# Interface mutations in a nanobody against a RelE/StbE family toxin

The starting design is a 118-residue nanobody that sets all three CDR loops against a largely helical, acidic face of its target, a RelE/StbE family addiction module toxin from Pseudomonadota. Every structure and binding outcome described here is computed, not measured.

Target sequence: MIVVWLQDALDDLDRNIDYIAERNPSAAVDQDELITDQVSAHANFPEMGRTGRMKTTRELVIQGTAFIAVYRVKKRYKIVEVIRLLHGNQQWP

Starting design: QVQLVESGGGLVQAGGSLRLSCAASGSVSYIKLMGWYRQAPGKQRDFLAVITRNGVASYADSVKGRFTISRDNAKNTAYLQMNSLKVEDTAVYYCAARLLLYGGRSYWGQGTQVTVSS

The two are predicted to dock like this:
């Protein structure tokens, strides 16, 4: 399946990467790699994520990070749609 | 499909300055991170600096205060201003970029030599 990042999820990614870079520059690169590589790989098995907090969503815990990707599977279009990228302690909705 | 090309390397006396450039070309939509690394002969590649899409710059302790990373998102180009150069800064300098395309991919340039003479 193809991964599509919605604007809110891109903004979440950018904000989270900015925060990490301010404190630990090499960690920002490593965390970006873990997030995007795992989201991309997950598109091959999108039903393996847990049921999300919102109707029609699922959640992927990004291993080696504090982040959770909130996504939808649009099977008709073969798309995994990333809606948000949340810190594990972050309240959402 | 993405190529990074470094330029601006060369020979410089200790205490001098150089400005490196790294231009990304090809399918370069949404570059998340750009960074600079270096590798001296017989050593591992060292991280130097990274800059986020929003312009947040961060540095390894070894170059903080002497090196400045910047980027021009319209030109898909990163820069490394290197001041107060030391003989120990002699290395091949590599640019790297993290793109969102194709599930998040790292791209590397071929490197540019910087040689600092005493």
């Amino acid at each position: 399946m193809i991964v599509v990042w919605l604007q809110d999820a891109l903004d979440d990614l950018d904000r989270n990467i900015d925060y990490i870079a301010e404190r630990n520059p090499s960690a920002a690169v490593d965390q970006d790699e873990l997030i995007t590589d795992q989201v991309s790989a997950h598109a091959n098995f999108p039903e393996m994520g847990r049921t999300g907090r919102m109707k029609t969503t699922r959640e992927l815990v990004i291993q080696g990070t504090a982040f959770i990707a909130v996504y939808r599977v649009k099977k008709r279009y073969k798309i995994v749609e990333v809606i948000r990228l949340l810190h594990g302690n972050q309240q959402w909705p | 499909q993405v190529q990074l090309v470094e330029s601006g390397g060369g020979l410089v006396q200790a205490g001098g300055s150089l400005r490196l450039s790294c231009a990304a070309s090809g399918s370069v939509s949404y570059i998340k991170l750009m960074g600079w690394y270096r590798q001296a002969p017989g050593k591992q590649r060292d991280f130097l600096a990274v800059i986020t899409r929003n312009g947040v710059a961060s540095y390894a302790d070894s170059v903080k205060g002497r090196f400045t990373i910047s980027r021009d998102n319209a030109k898909n180009t990163a820069y490394l201003q290197m001041n107060s150069l030391k003989v120990e800064d002699t290395a091949v300098y590599y640019c790297a970029a993290r793109l969102l395309l194709y599930g998040g991919r790292s791209y590397w340039g071929q490197g540019t030599q910087v040689t600092v003479s005493s």

In the binder's CDR1, Tyr30 meets target Leu10 and Asp14, Lys32 pairs with target Asp32, and Leu33 rests on target Ile17 and Val29. CDR2 gathers around target Asp18 and, with framework Phe47, covers target Pro25. In CDR3, Arg98 also pairs with target Asp32, and Leu100 lies against target Trp5. Residues not marked as the target's belong to the binder.

## 1. Lys32 to Thr

Here Lys32 to Thr is examined, and it enhances predicted binding. Lysine forms a salt bridge with target Asp32 and also reaches target Leu13 and Thr36, whereas threonine only hydrogen-bonds to that aspartate. Tyr30 and Arg53 gain packing against target Asp14, and Leu100 against target Thr36, so the shorter side chain may let its neighbours settle closer. This variant becomes the current lead.

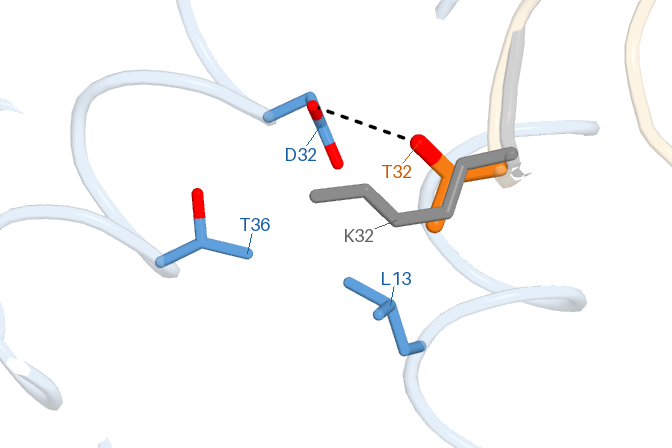
Lys32 to Thr, with the old side chain gray, the new one orange, and target Leu13, Asp32 and Thr36 blue. Here and below, any dashes link polar atoms that lie close in one sampled model; some don't hold up in repeat predictions, and the text doesn't count them.

## 2. Tyr30 to Leu

Of the current lead and the Tyr30 to Leu variant, neither is predicted to bind better. Leucine stays against target Leu10 but gives up the ring's packing and hydrogen bond with target Asp14, which therefore seem dispensable. The lead keeps tyrosine.

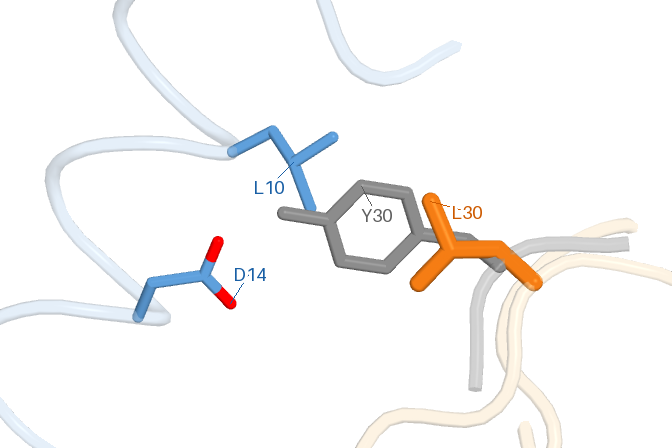
Tyr30 to Leu beside target Leu10 and Asp14.

## 3. Ser106 to Pro

Taken alone, the Ser106 to Pro variant is expected to bind about as tightly as the current lead. Serine only grazes target Glu33, and proline makes no lasting contact. A new backbone hydrogen bond from Gly104 to target Asp37 may offset contacts that Arg98 and Leu100 lose nearby. The mutation is not kept.

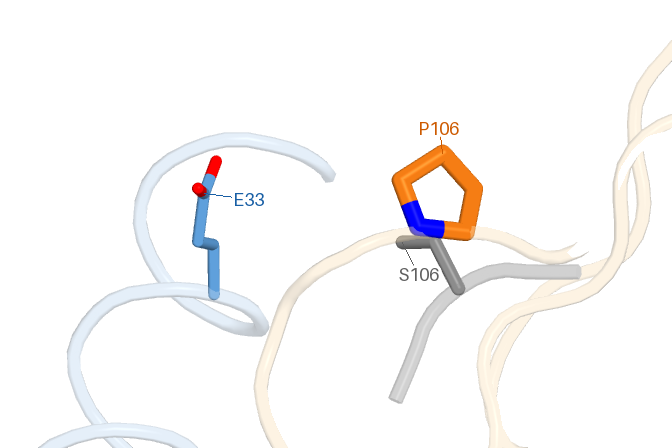
Ser106 to Pro near target Glu33.

## 4. Val50 to Trp and Asn54 to Tyr

The variant with Val50 to Trp and Asn54 to Tyr is a far worse predicted binder than the current lead and is dropped. In the lead, valine sits on target Pro25 and asparagine hydrogen-bonds to target Asp18. The variant cannot be placed reliably on the target, so crowding by the two rings is only a conjecture.

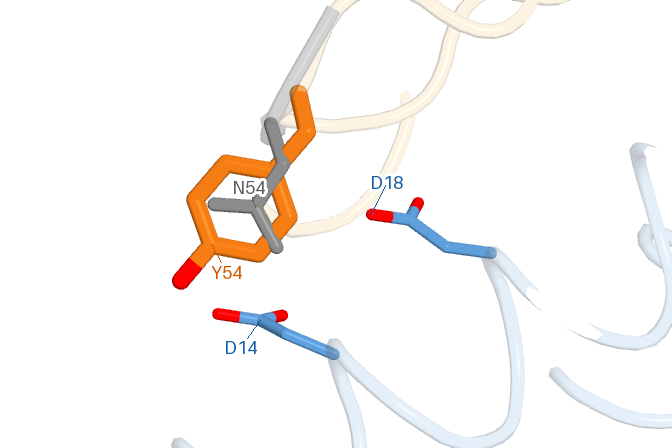
Asn54 to Tyr with target Asp14 and Asp18.

## 5. Leu33 to Trp and Leu100 to His

Leu33 to Trp with Leu100 to His is predicted to make binding much weaker than in the current lead. Both new rings hydrogen-bond to target Asp32, but position 33 loses target Ile17 and position 100 loses target Trp5. Polar bonds seem a poor exchange for this hydrophobic packing, and both leucines stay.

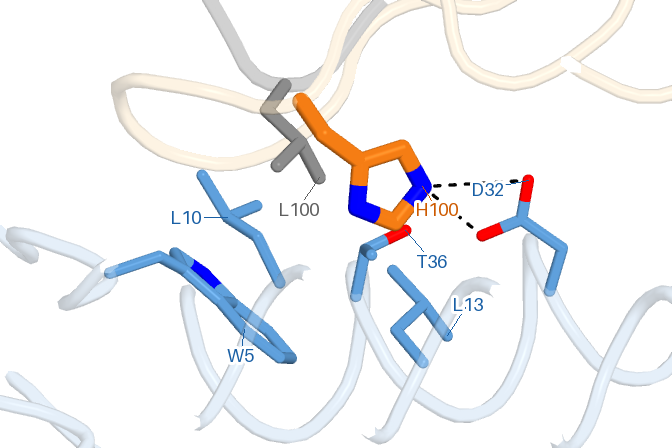
Leu100 to His among target Trp5, Leu13, Asp32 and Thr36.

## 6. Thr32 to Lys and Leu101 to Arg

Thr32 to Lys with Leu101 to Arg is a predicted regression from the current lead and is not retained. Lysine recovers its salt bridge to target Asp32, but Tyr30 and Arg53 no longer pack against target Asp14, and Arg101 finds no stable partner. The first variant suggests that lysine accounts for at least part of the loss.

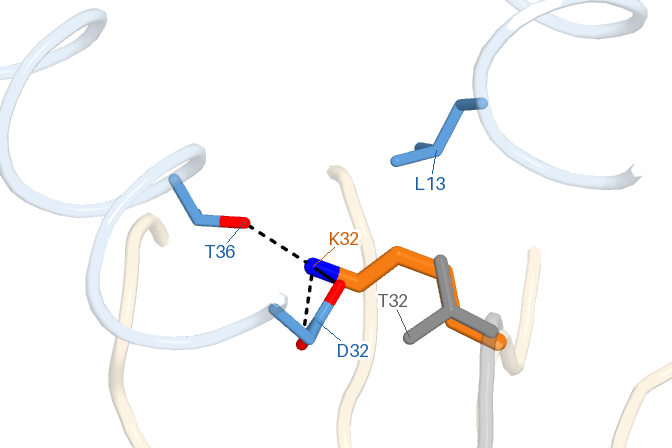
Thr32 to Lys with target Leu13, Asp32 and Thr36.

## 7. Arg98 to Asp and Ser106 to Leu

Here Arg98 to Asp and Ser106 to Leu are examined together, and predicted binding is greatly diminished. Arginine's salt bridges to target Asp32 and Asp37 give way to a carboxylate close to target Asp32. Repulsion probably outweighs the new packing of Leu106 against target Val29 and Glu33, although neither mutation is tested alone. The lead is unchanged.

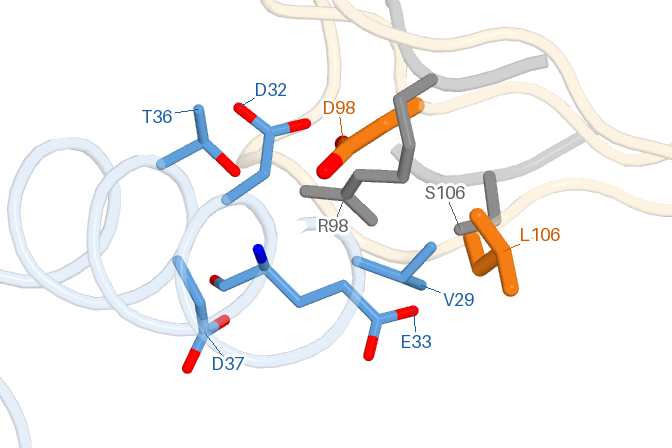
Arg98 to Asp and Ser106 to Leu facing target Val29, Asp32, Glu33 and Asp37.

## 8. Ser58 to Gly, Tyr59 to Glu and Tyr102 to Gly

Between the current lead and the variant with Ser58 to Gly, Tyr59 to Glu and Tyr102 to Gly, the better predicted binder is the variant. Position 58 surrenders a hydrogen bond to the backbone of target Ala21, while Phe47 gains target Ser26 and Val50 gains target Val29. Position 59 still only brushes target Pro25. The Gly102 backbone hydrogen-bonds to target Ser40, which tyrosine scarcely reaches. The glycines may allow closer seating, but no single mutation can be credited. All three are carried forward.

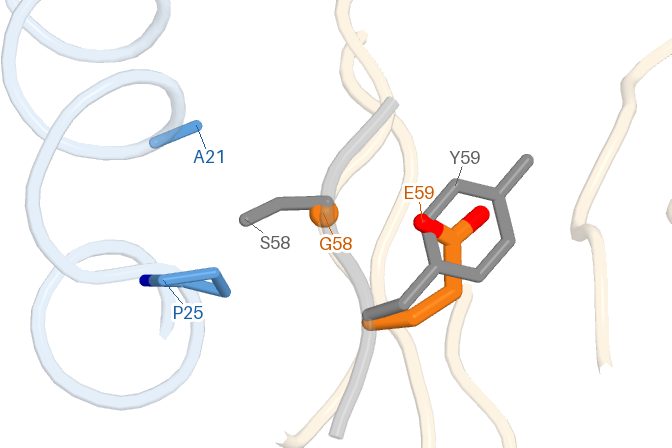
Ser58 to Gly and Tyr59 to Glu near target Ala21 and Pro25.

## 9. Asn54 to Glu and Leu100 to Arg

The variant with Asn54 to Glu and Leu100 to Arg is expected to bind far less tightly than the current lead. Glutamate loses asparagine's hydrogen bond to target Asp18 and sets one acid against another. Arginine gains a salt bridge to target Asp14 but leaves target Trp5 and Thr36. Either change could be responsible, and neither is kept.

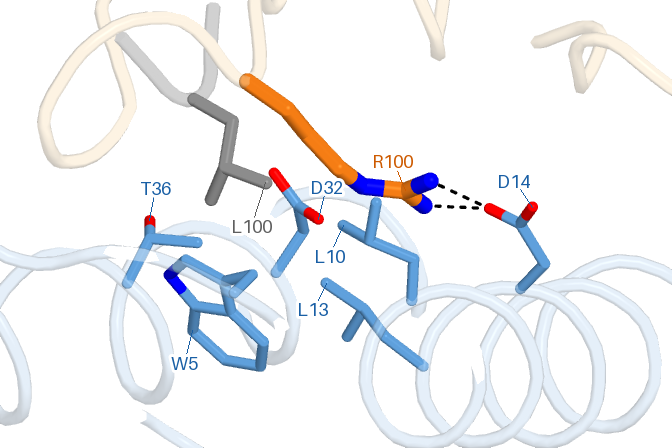
Leu100 to Arg among target Trp5, Leu13, Asp14 and Thr36.

## 10. Tyr30 to Thr and Arg98 to Asn

The variant with Tyr30 to Thr and Arg98 to Asn is a better predicted binder than the current lead and replaces it. Threonine releases target Leu10 and Asp14, and Arg53 takes up both, forming a salt bridge with the aspartate. Leu100 also gains target Leu10. Asparagine exchanges the salt bridges of Arg98 for hydrogen bonds to target Asp32 and the backbone of target Val29. The smaller residues may permit a better fit, though their contributions are not separated.

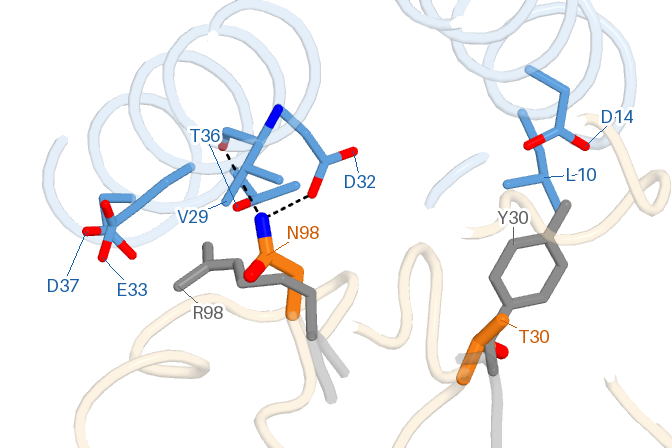
Tyr30 to Thr and Arg98 to Asn with target Leu10, Asp14, Val29 and Asp32.

## 11. Thr52 to Leu and Val56 to Lys

Thr52 to Leu with Val56 to Lys is predicted to weaken binding relative to the current lead, which stands. Lysine adds a salt bridge to target Glu22. Leucine, however, cannot supply threonine's hydrogen bond to target Asp18, and it meets target Ile17 as Leu33 loses that contact. These losses may outweigh the new charge pair.

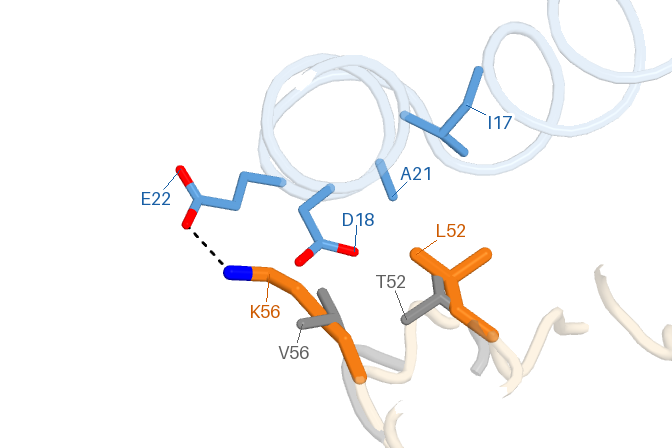
Thr52 to Leu and Val56 to Lys beside target Ile17, Asp18 and Glu22.

## 12. Val56 to Asp

Val56 to Asp is a large predicted regression from the current lead and is discarded. No dependable bound arrangement emerges, so its contacts are unknown. Because valine lies against target Asp18 and Glu22, repulsion among carboxylates is a likely cause.

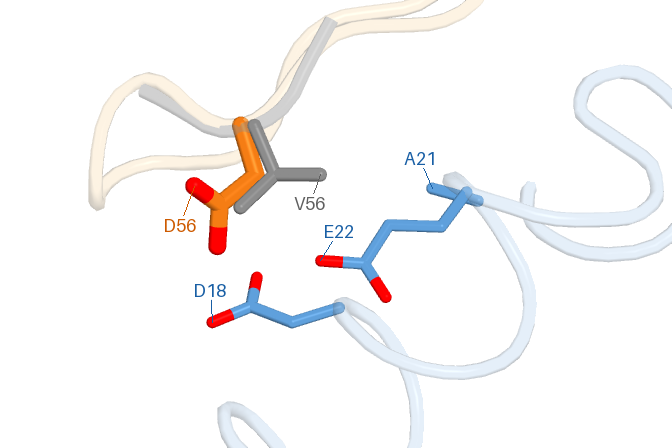
Val56 to Asp, overlaid on the current lead's pose, with target Asp18, Ala21 and Glu22.

## 13. Val56 to Ser

Here Val56 to Ser is examined, and predicted binding is essentially unaffected. Serine preserves valine's contacts with target Asp18 and Glu22 and hydrogen-bonds to the latter. This suggests that aspartate is penalized for its charge more than its polarity. Valine remains in the lead.

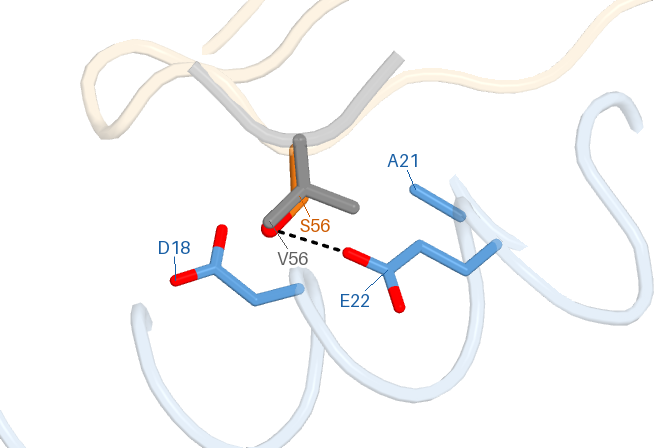
Val56 to Ser with target Asp18, Ala21 and Glu22.

## 14. Gly58 to Asn

Of the current lead and the Gly58 to Asn variant, neither has a clear predicted advantage. Where glycine hardly meets the target, asparagine hydrogen-bonds to the backbone of target Ala21 and Glu22 and rests on target Pro25. Phe47 loses target Ser26 and Val50 loses target Val29, perhaps cancelling the gain. Glycine stays.

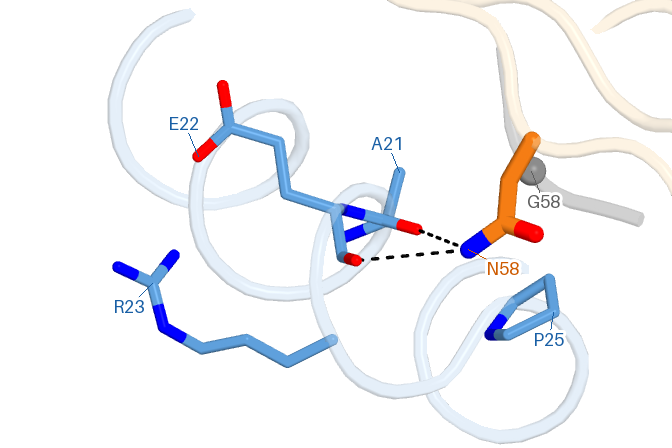
Gly58 to Asn beside target Ala21, Glu22, Arg23 and Pro25.

## 15. Gly58 to His, Gly102 to Ser and Arg105 to Glu

The variant with Gly58 to His, Gly102 to Ser and Arg105 to Glu is expected to bind much less tightly than the current lead and is set aside. Histidine adds packing around target Ala21, Glu22 and Pro25, while Ser102 and Glu105 hold no persistent contact. Losing arginine's salt bridges to target Asp30 and Glu33 is a plausible cause, but it is not isolated.

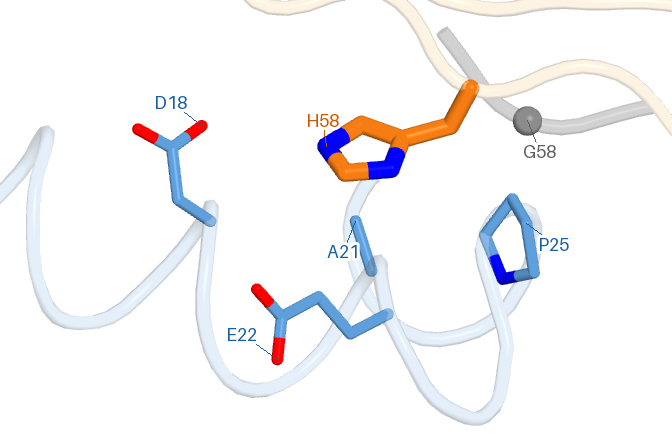
Gly58 to His with target Asp18, Ala21, Glu22 and Pro25.

## 16. Thr32 to Lys, Gly102 to Arg and Arg105 to Lys

The variant with Thr32 to Lys, Gly102 to Arg and Arg105 to Lys is a worse predicted binder than the current lead. Lys32 again pairs with target Asp32, and Arg102 merely skims target Ser40. Lys105 keeps none of arginine's contacts with target Val29, Asp30 and Glu33, suggesting that positive charge alone is insufficient there. None of the three is adopted.

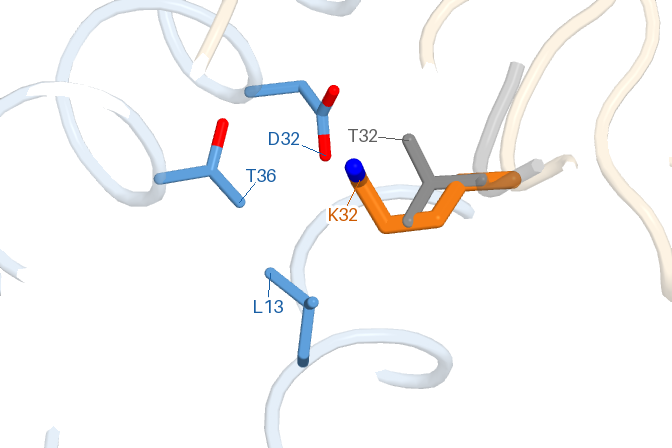
Thr32 to Lys facing target Leu13, Asp32 and Thr36.

## 17. Val50 to Ser

Val50 to Ser is predicted to leave binding about as strong as in the current lead. Valine's packing against target Pro25 and Val29 is replaced by a hydrogen bond to that proline's backbone. Leu33 gains target Ala28 and Val56 gains target Ala21, which may help compensate. The lead keeps valine.

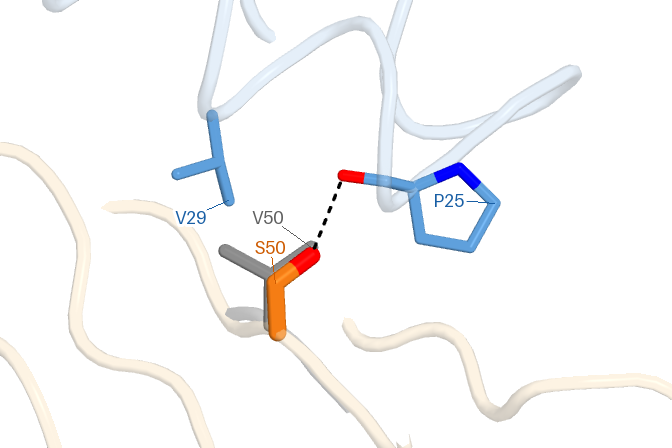
Val50 to Ser near target Pro25 and Val29.

## 18. Arg53 to Lys and Gly58 to Leu

Arg53 to Lys with Gly58 to Leu is a steep predicted regression from the current lead and is not kept. In the lead, arginine lies on target Leu10 and pairs with target Asp14, while glycine sits lightly by target Ala21 and Pro25. The variant's placement is too uncertain for contacts to explain the result.

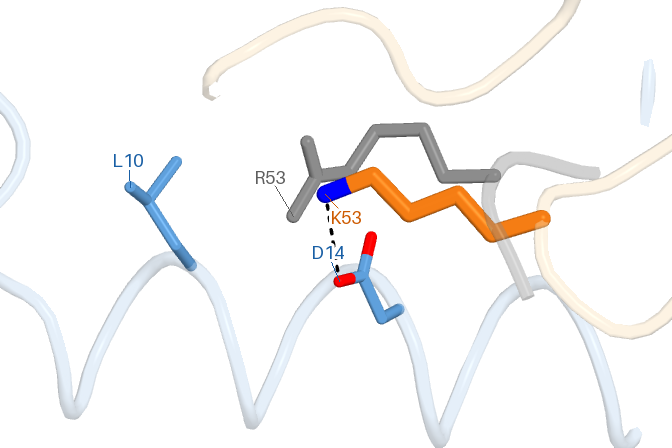
Arg53 to Lys with target Leu10 and Asp14.

## The final design and what the target favors

The best design overall is variant 10, which carries Tyr30 to Thr, Lys32 to Thr, Ser58 to Gly, Tyr59 to Glu, Arg98 to Asn and Tyr102 to Gly. It is predicted to bind far better than the starting design, and its interface is modelled with confidence.

Final design: QVQLVESGGGLVQAGGSLRLSCAASGSVSTITLMGWYRQAPGKQRDFLAVITRNGVAGEADSVKGRFTISRDNAKNTAYLQMNSLKVEDTAVYYCAANLLLGGGRSYWGQGTQVTVSS

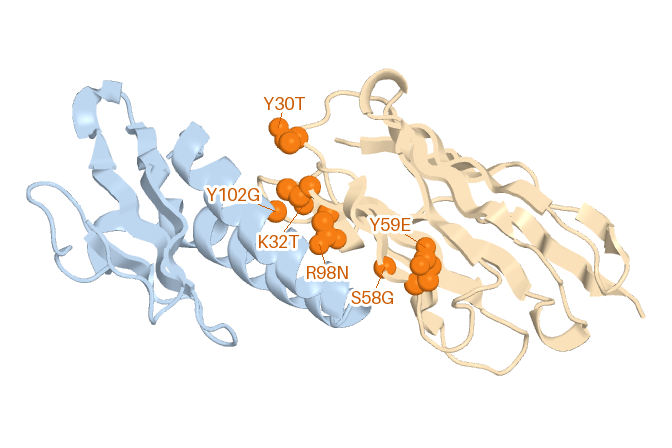
The final complex, with the target pale blue, the binder pale orange and the side chains that differ from the start as orange spheres.

The predictions favor leucines at binder positions 33 and 100, the first covering target Ile17 and Val29 and the second target Trp5 and Leu10. Phe47 and Val50 cover target Pro25. Around target Asp32 they favor compact, neutral hydrogen-bonding residues, Thr32 and probably Asn98, over long cations, and Thr52 and Asn54 serve target Asp18 similarly. Arginine appears to suit positions 53 and 105, where it combines packing with salt bridges, to target Asp14 and to target Asp30 and Glu33 respectively.

Small neutral residues are tolerated at positions 50 and 56 (valine or serine) and at 58 (glycine or asparagine), and the final design has glycine at 102. The clearest thing the predictions disfavor is an acid at position 56. Evidence from combined mutations, which is less certain, also argues against acids at 54, 98 and 105, bulky residues at 50, 54 and 58, lysine in place of either arginine, and trading the leucines' hydrophobic packing for polar bonds.